# Minibinder design review: Streptomyces recombination endonuclease VII

The target is recombination endonuclease VII from Streptomyces, or possibly one domain of it.

Target sequence: MGGSAFSQGVEERIGEGRARSADGRGDSGVRPAGAEGSPVEAVATSARSRTGRLSTVPYIASWSQERMRRPPVVRRTGAEGEGIGFPGESAYDRDWRGVLWTRQILARGKGRPQYHTVHTLRQRRAMRHMLCQVCGGPTPEDGPRLFVLRDVGRPVEEGERTTAPPVCVPCARISVRECPRLREGHVAALVGRPYAWGVAGIVHHPVTLEPLDTALQEVSYEDLAVRWTLAHRLIVTLHDCTPVDLDALAA

Starting minibinder, 69 residues: MSKELEELTNKLQKEFEKQGGNLTIDEIAKAVLKLVPDYALAFEVLKELGKKGEAFKEIADIVLFELEN

Computed backbone of the complex, before any changes:
Amino acid sequence: MGGSAFSQGVEERIGEGRARSADGRGDSGVRPAGAEGSPVEAVATSARSRTGRLSTVPYIASWSQERMRRPPVVRRTGAEGEGIGFPGESAYDRDWRGVLWTRQILARGKGRPQYHTVHTLRQRRAMRHMLCQVCGGPTPEDGPRLFVLRDVGRPVEEGERTTAPPVCVPCARISVRECPRLREGHVAALVGRPYAWGVAGIVHHPVTLEPLDTALQEVSYEDLAVRWTLAHRLIVTLHDCTPVDLDALAA
Amino acid sequence: MSKELEELTNKLQKEFEKQGGNLTIDEIAKAVLKLVPDYALAFEVLKELGKKGEAFKEIADIVLFELEN
Repeated sequence: MGGSAFSQGVEERIGEGRARSADGRGDSGVRPAGAEGSPVEAVATSARSRTGRLSTVPYIASWSQERMRRPPVVRRTGAEGEGIGFPGESAYDRDWRGVLWTRQILARGKGRPQYHTVHTLRQRRAMRHMLCQVCGGPTPEDGPRLFVLRDVGRPVEEGERTTAPPVCVPCARISVRECPRLREGHVAALVGRPYAWGVAGIVHHPVTLEPLDTALQEVSYEDLAVRWTLAHRLIVTLHDCTPVDLDALAA
Repeated sequence: MSKELEELTNKLQKEFEKQGGNLTIDEIAKAVLKLVPDYALAFEVLKELGKKGEAFKEIADIVLFELEN
């Protein structure tokens, strides 16, 4: 563990979306969860977050005792072909598409809330079940879902990819009321068809098993590279998007 | 609630209290299924465990999510 390669800030890049620009896509097609000024951060800066109670901290936020576990990555040959695995892995290390996921301790409420970091499993659960990233409760099943993304100089676009789970309307209203900066730094849309697209993760070289990059890469479930990817976040694509004004949600 | 369901829920609660929140989902799921190998009963035990407190609700919700996938 004491080598400089292990001192790399891989954890600090989870959810930050430091996209590589080597292939000409400098601001990446994926808007990350946990960005500054997000609904999660806005709620966390409210008076209620001062108590440190479980109910006052956004659902997908990590807690300081929820440390990453880092078993060695090994070669594994499965039914779908060759890829990475963990020594002694089980089915619970993989998602429904067979992709290997990083291990993180599940201890919500233990230690201090980490408002800018995202718990890998709670993020995946929120994305799979369309749960509010703030309260962890369901978003409406019989209509479009509200997504609030960082403003990157454009509205939410059809087919856009994100690691940010939806936000229920009550939590969005509280966020707008409690943090006016959210309106200036974010865009919002009602989304009719959010679909699982792939993962943000660490891609490993198929021969050496070393990470190809220290930053999370966006990998489609349809890309063979996904077998060599240690996933940290679920990415969805957003279809049937209707832009909304967050000011219109304020009471 | 059956006597068996109550006993299994209490056993699982004590196991997780002993561990002190130092487990990954893989370890938690293995512990549940080692105690309750029947998935249908495990689902019921987890639902009852979730009623014991906020931390147990988190564990139950996440394990149910993983076992359903």

The site spans helices and loops. It is rich in arginine, including target Arg69, Arg108, Arg122, Arg124, Arg125 and Arg128, while target Leu54, Tyr92, Leu106 and Leu121 supply nonpolar surface. The binder meets it mainly with helix 2, the preceding loop and helix 4.

All structures and outcomes here are computational predictions, assessed at the interface, and none is measured. Each mutant is made from the running best and compared with it.

## Polar contacts of helices 2 and 4

The binder's Glu54→Met substitution seems to hurt predicted binding badly. Glu54 rests against target Leu54, which might be expected to suit methionine, yet the mutant has no reliable bound pose. That contact does not explain the loss.

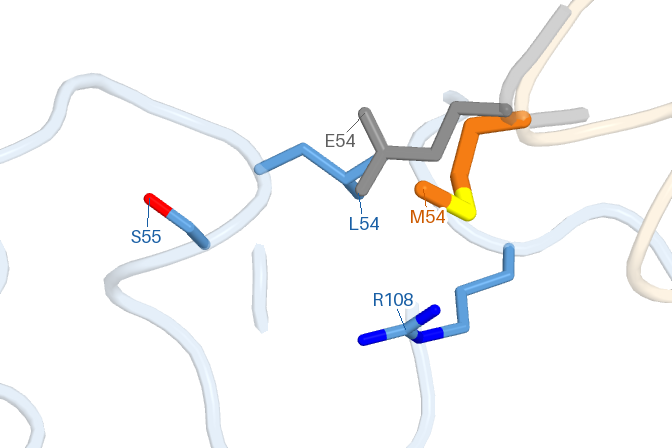
Binder Glu54→Met near target Leu54, Ser55 and Arg108, with the old side chain gray, the new one orange and target residues blue. Each close-up shows one of several predicted models, with close polar atoms joined by dashes; only those that persist from model to model count as bonds in the text.

Once Asp26→Lys and Glu66→Asp are in the sequence, predicted affinity is far lower. Binder Asp26 hydrogen-bonds to target Ser90, and binder Glu66 forms a salt bridge with target Arg124. Lysine could ease repulsion from nearby target Asp93, but the mutant cannot be placed confidently. Either the charge reversal or the shorter acid may be responsible.

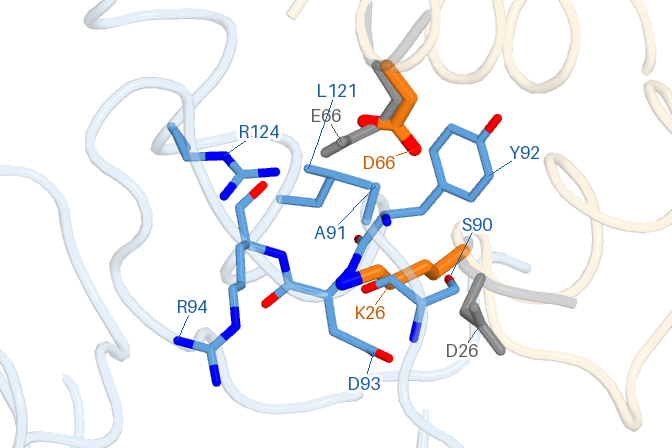
Asp26→Lys and Glu66→Asp, laid onto the earlier pose, near target Ser90, Asp93 and Arg124.

Let's talk about Glu58→Gln with Asn69→Ile. Together they severely hurt predicted binding, leaving the pose uncertain. Binder Glu58 lies against target Leu106 and Arg108 and pairs with Arg122, while binder Asn69 hydrogen-bonds to target Arg128. Glutamine lacks the charge and isoleucine the polar group, so either could matter.

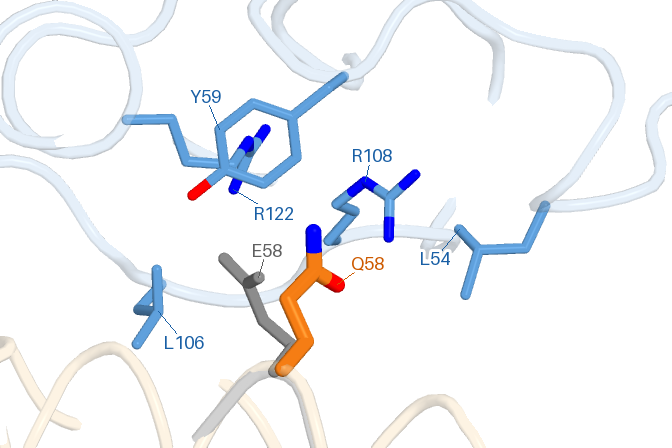
Glu58→Gln, laid onto the earlier pose, near target Leu106, Arg108 and Arg122.

The model output for Lys30→Leu with Asp61→Met is greatly impaired binding. Binder Lys30 only grazes target Gly88 and Ser90, and binder Asp61 sits against target Arg125. No dependable pose emerges for the mutant. Removing an acid beside arginine is a plausible cost, though it is not tested alone.

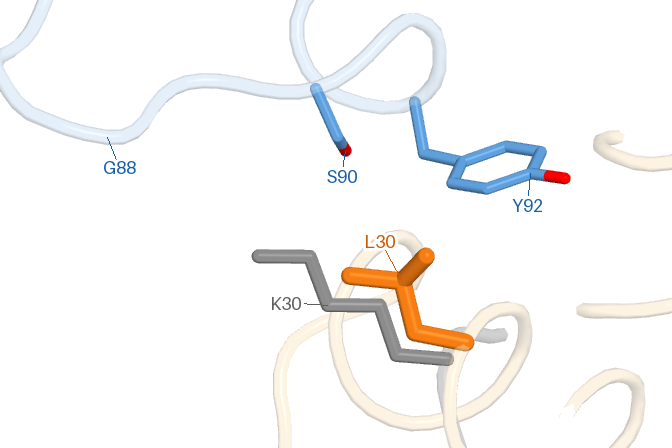
Lys30→Leu, laid onto the earlier pose, near target Gly88, Ser90 and Tyr92.

## Helix 4 and the loop before helix 2

The computed binding call for Leu23→Tyr with Phe65→Asp is a large loss. Binder position 23 keeps its backbone hydrogen bond to target Leu106. Binder Phe65 spreads across target Leu121, Arg124, Arg125, Arg128 and His129, whereas aspartate only pairs with Arg125 and touches His129. A salt bridge may be poor compensation for the ring's broad packing.

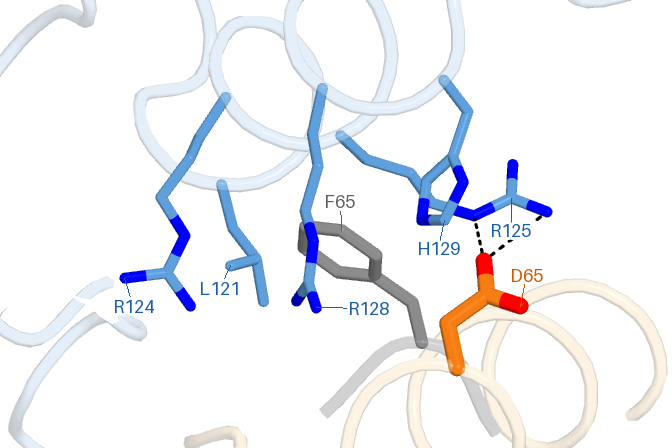
Phe65→Asp among target Leu121, Arg124, Arg125, Arg128 and His129.

Between the running best and the mutant carrying Ile59→Gln and Phe65→Asn, the better predicted binder is the running best, by far. Binder Ile59 only brushes target Leu106, so losing the Phe65 ring is the likelier cause. The mutant offers no trustworthy pose to check this against.

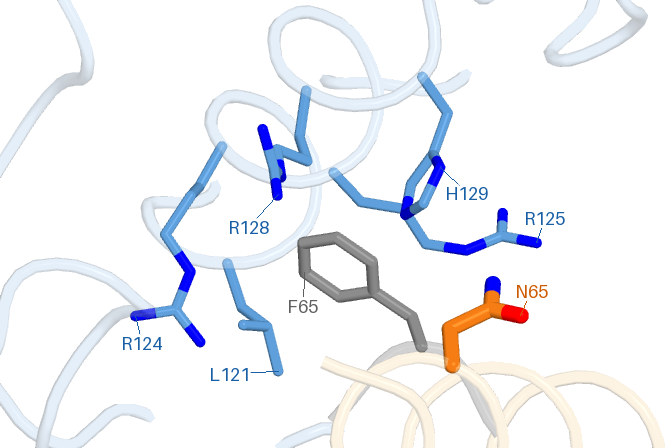
Phe65→Asn with target Leu121, Arg125 and His129.

The Glu54→Phe and Glu58→Val substitutions seem to hurt badly in the prediction. The binding pose is unresolved. Valine cannot reproduce binder Glu58's salt bridge to target Arg122, and phenylalanine replaces the acid beside target Leu54. Shedding negative charge probably suits this basic surface poorly.

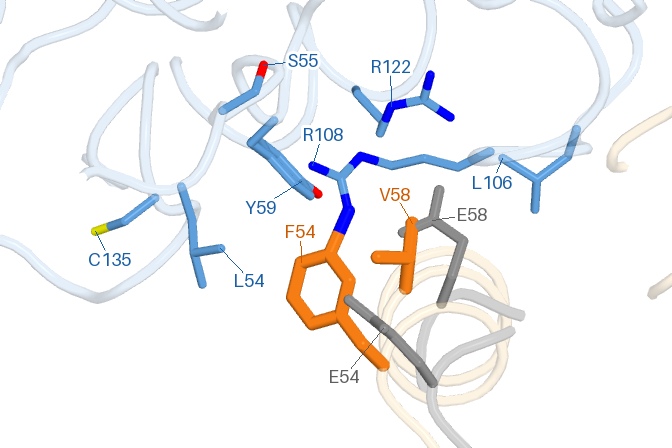
Glu54→Phe and Glu58→Val near target Leu54, Arg108 and Arg122.

Once Leu23→Tyr and Glu54→Asp are in place, expected affinity is much lower. The backbone bond to target Leu106 survives, but the shorter Asp54 scarcely reaches target Leu54. Binder Ile28, Glu58 and Asp61 also lose packing against target Leu106, Arg108 and Arg125, respectively. Charge is conserved, so reach at position 54 or bulk at position 23 may be the problem.

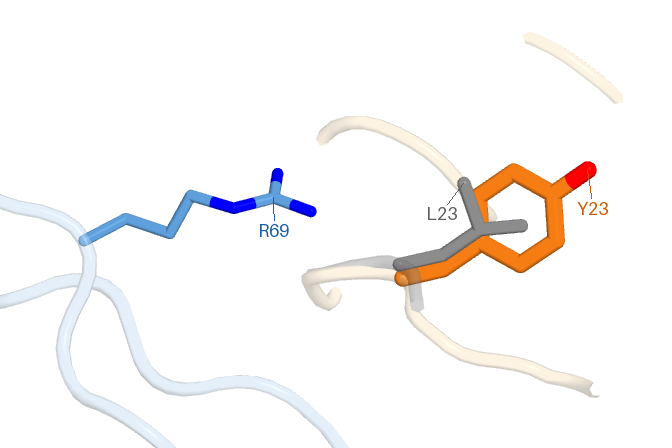
Leu23→Tyr with target Arg69.

Consider Glu58→Asp. It helps predicted binding, and this mutant becomes the running best. Aspartate keeps the salt bridge to target Arg122 and the contact with Arg108, and binder Ile62 now touches Arg122 too. The shorter acid may let helix 4 settle more favorably. The gain comes despite a nearby like charge, target Glu66, and lost packing between binder positions 58, 33 and 65 and target Leu106, Tyr92 and Leu121, respectively.

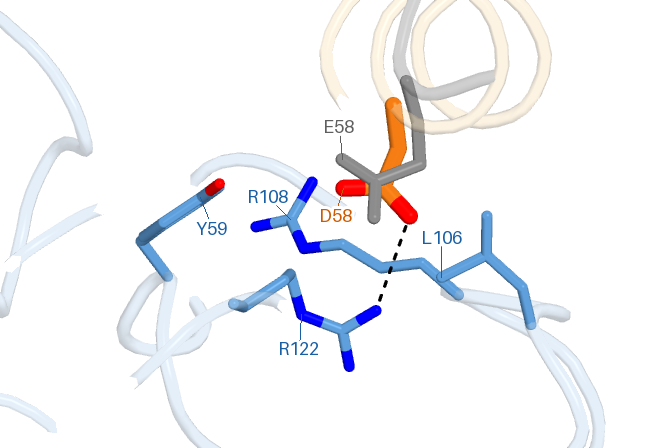
Glu58→Asp among target Tyr59, Leu106, Arg108 and Arg122.

For Ile59→Met with Phe65→Gln, the model gives strongly impaired binding. Binder position 59 remains at the margin of target Leu106. Glutamine hydrogen-bonds to target Arg125 and still touches His129, but gives up Arg124 and Arg128. Again, a polar contact appears unable to replace the ring's coverage.

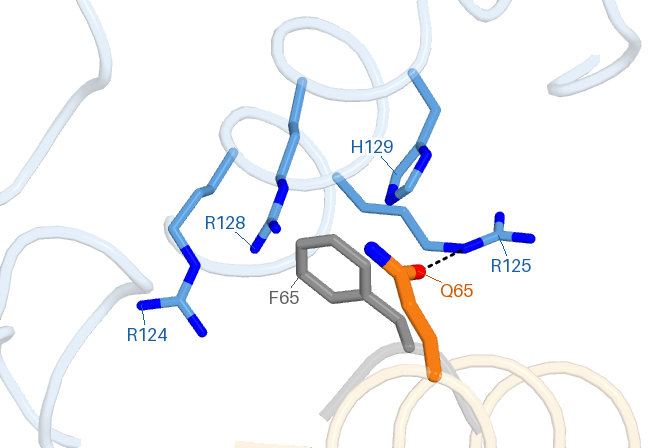
Phe65→Gln with target Arg124, Arg125, Arg128 and His129.

The predicted binding call for Leu23→Phe with Lys30→Arg is a loss. The backbone bond to target Leu106 persists, and arginine, like lysine, only skims target Ser90. Binder Gly20 even gains a backbone hydrogen bond to target Lys110, so the contacts leave this result unexplained.

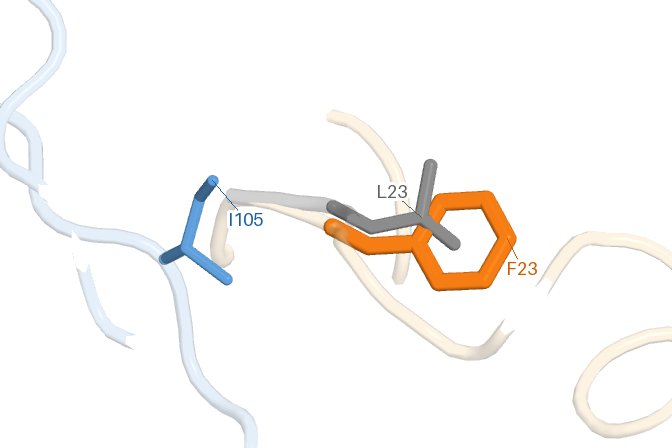
Leu23→Phe beside target Ile105.

Of the running best and the mutant with Leu23→Phe and Asp58→Glu, the prediction strongly prefers the running best. The original residues bond to target Leu106 and Arg122, respectively, but the mutant has no convincing pose. Restoring glutamate undoes the earlier gain and may compound a cost from the aromatic ring.

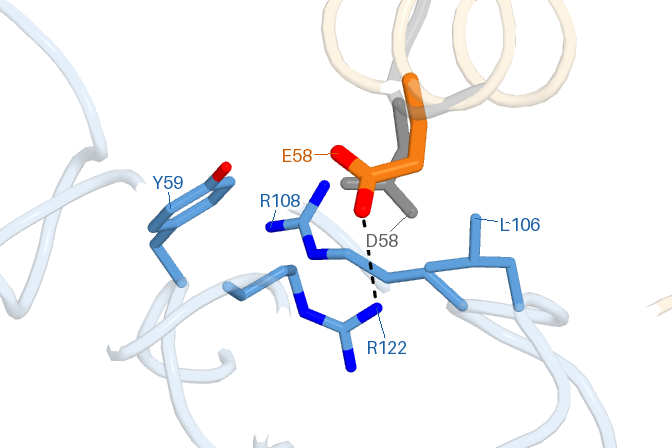
Asp58→Glu near target Leu106, Arg108 and Arg122.

The Leu23→Glu and Leu33→Phe substitutions seem to help predicted binding, and both join Asp58 in the running best. Glu23 keeps the backbone bond to target Leu106, and Phe33, like leucine, makes only glancing contact with target Tyr92. Elsewhere, binder Glu68 gains a hydrogen bond to target His129. Extra negative charge may suit the site, but neither substitution can be credited alone.

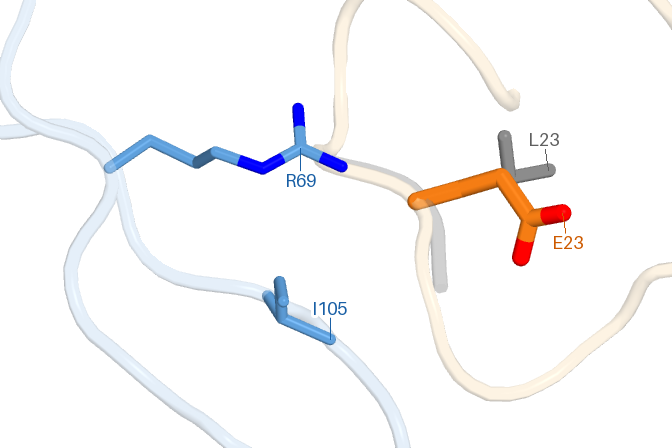
Leu23→Glu with target Arg69 and Ile105.

With Phe65→Glu and Glu68→Leu in the sequence, modelled affinity is far lower. Binder Glu65 pairs with target Arg125 but loses the ring's contacts with Arg124, Arg128 and His129. Leu68 gives up the bond to target His129 and finds no stable partner, while binder Ile62 loses packing against target Leu121 and Arg125. Added charge apparently cannot offset these losses.

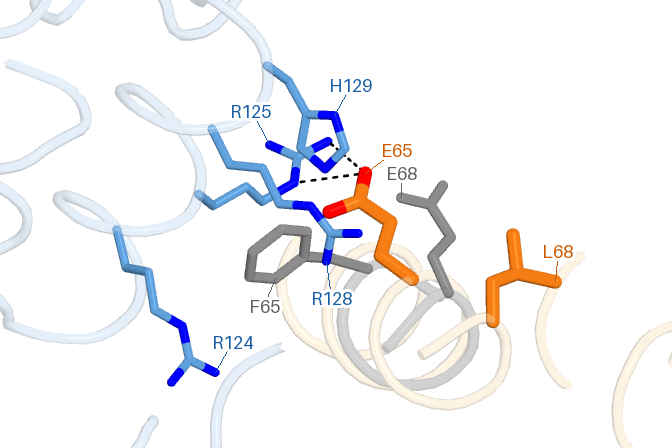
Phe65→Glu and Glu68→Leu near target Arg124, Arg125, Arg128 and His129.

## Helix 2 and its neighboring contacts

Let's turn to Ile25→Val with Asp58→Tyr. The pair sharply weakens predicted binding and yields no reliable pose. Valine shortens a side chain that rests on target Tyr92 and Leu121, while tyrosine puts a bulky neutral ring in place of the acid paired with target Arg122. Both could contribute.

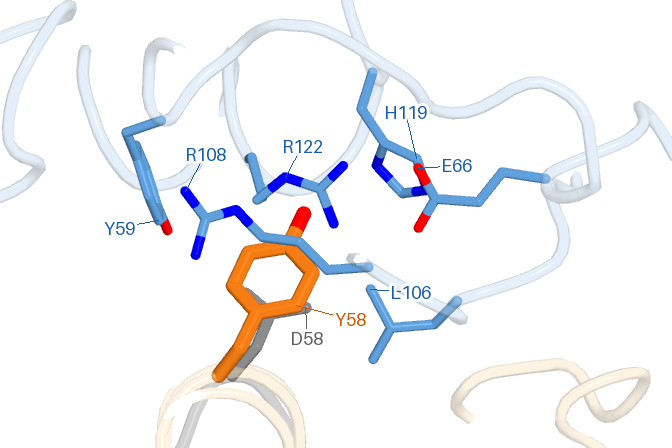
Asp58→Tyr, laid onto the earlier pose, near target Glu66, Arg108 and Arg122.

The model output for Asp26→Phe is essentially unaltered binding, so the running best keeps aspartate. In that design binder Asp26 only lightly touches target Ser90 and Tyr92, whereas phenylalanine packs against both. The added contact brings no clear benefit, which suggests a tolerant position.

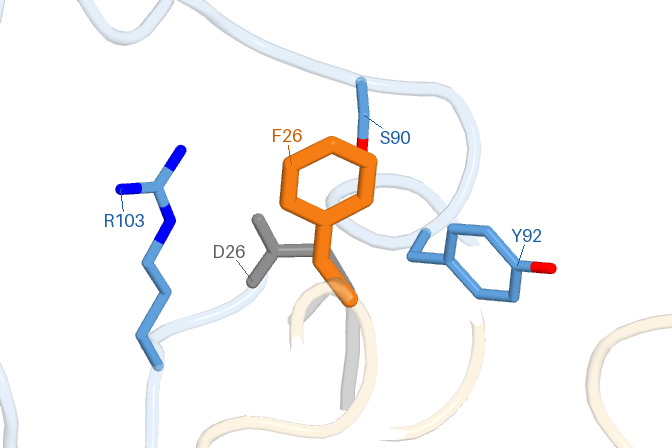
Asp26→Phe near target Ser90, Tyr92 and Arg103.

The computed binding call for Glu23→Tyr is a loss. The backbone bond to target Leu106 remains, but binder Asn22 loses its backbone hydrogen bond to target Arg69. This single substitution shows that glutamate is preferred to tyrosine here, perhaps for its charge or because a ring disturbs the loop.

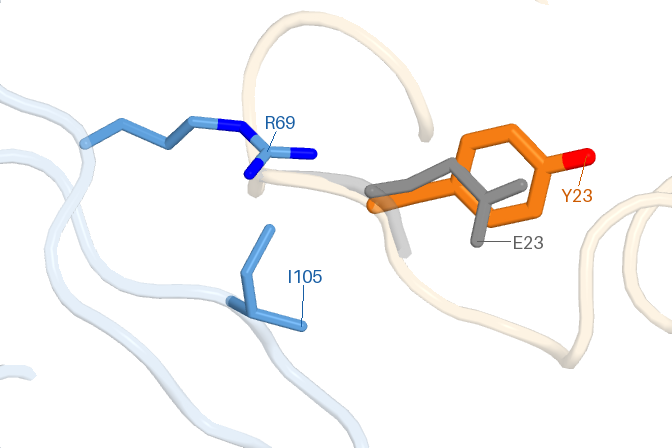
Glu23→Tyr with target Arg69 and Ile105.

## The whole interface

The best design overall carries Leu23→Glu, Leu33→Phe and Glu58→Asp. It is predicted to bind far better than the starting design, with a confidently modelled interface.

Final sequence: MSKELEELTNKLQKEFEKQGGNETIDEIAKAVFKLVPDYALAFEVLKELGKKGEAFKDIADIVLFELEN

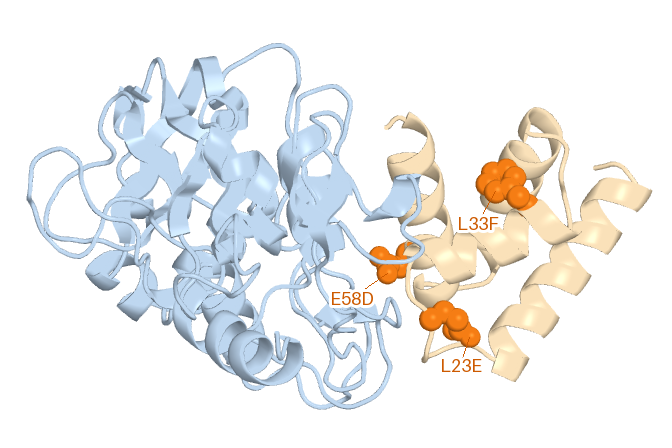
The final complex, with the target pale blue, the binder pale orange and side chains that differ from the start as orange spheres.

The predictions favor a binder that combines acids facing the target's arginines with broad nonpolar packing. On helix 4, they favor a short acid, Asp58, against target Arg122, and the Phe65 ring across target Arg124, Arg125, Arg128 and His129. Binder Glu54 is best retained beside target Leu54. Binder Asp61 and Glu66 pair with target Arg125 and Arg124, and binder Glu68 hydrogen-bonds to target His129.

In the loop, binder position 23 holds target Leu106 through its backbone, with glutamate the favored side chain. Binder Glu27 pairs with target Arg69, and binder Ile25, Ile28, Ala29 and Ile62 cover target Tyr92, Leu106 and Leu121, though none of these is tested alone.

The predictions argue against aromatics at binder position 23, polar replacements for Phe65 and neutral residues at positions 54 or 58. Much of that evidence comes from paired substitutions, so the firmest preferences are Glu over Met at 54, Asp over Glu at 58 and Glu over Tyr at 23.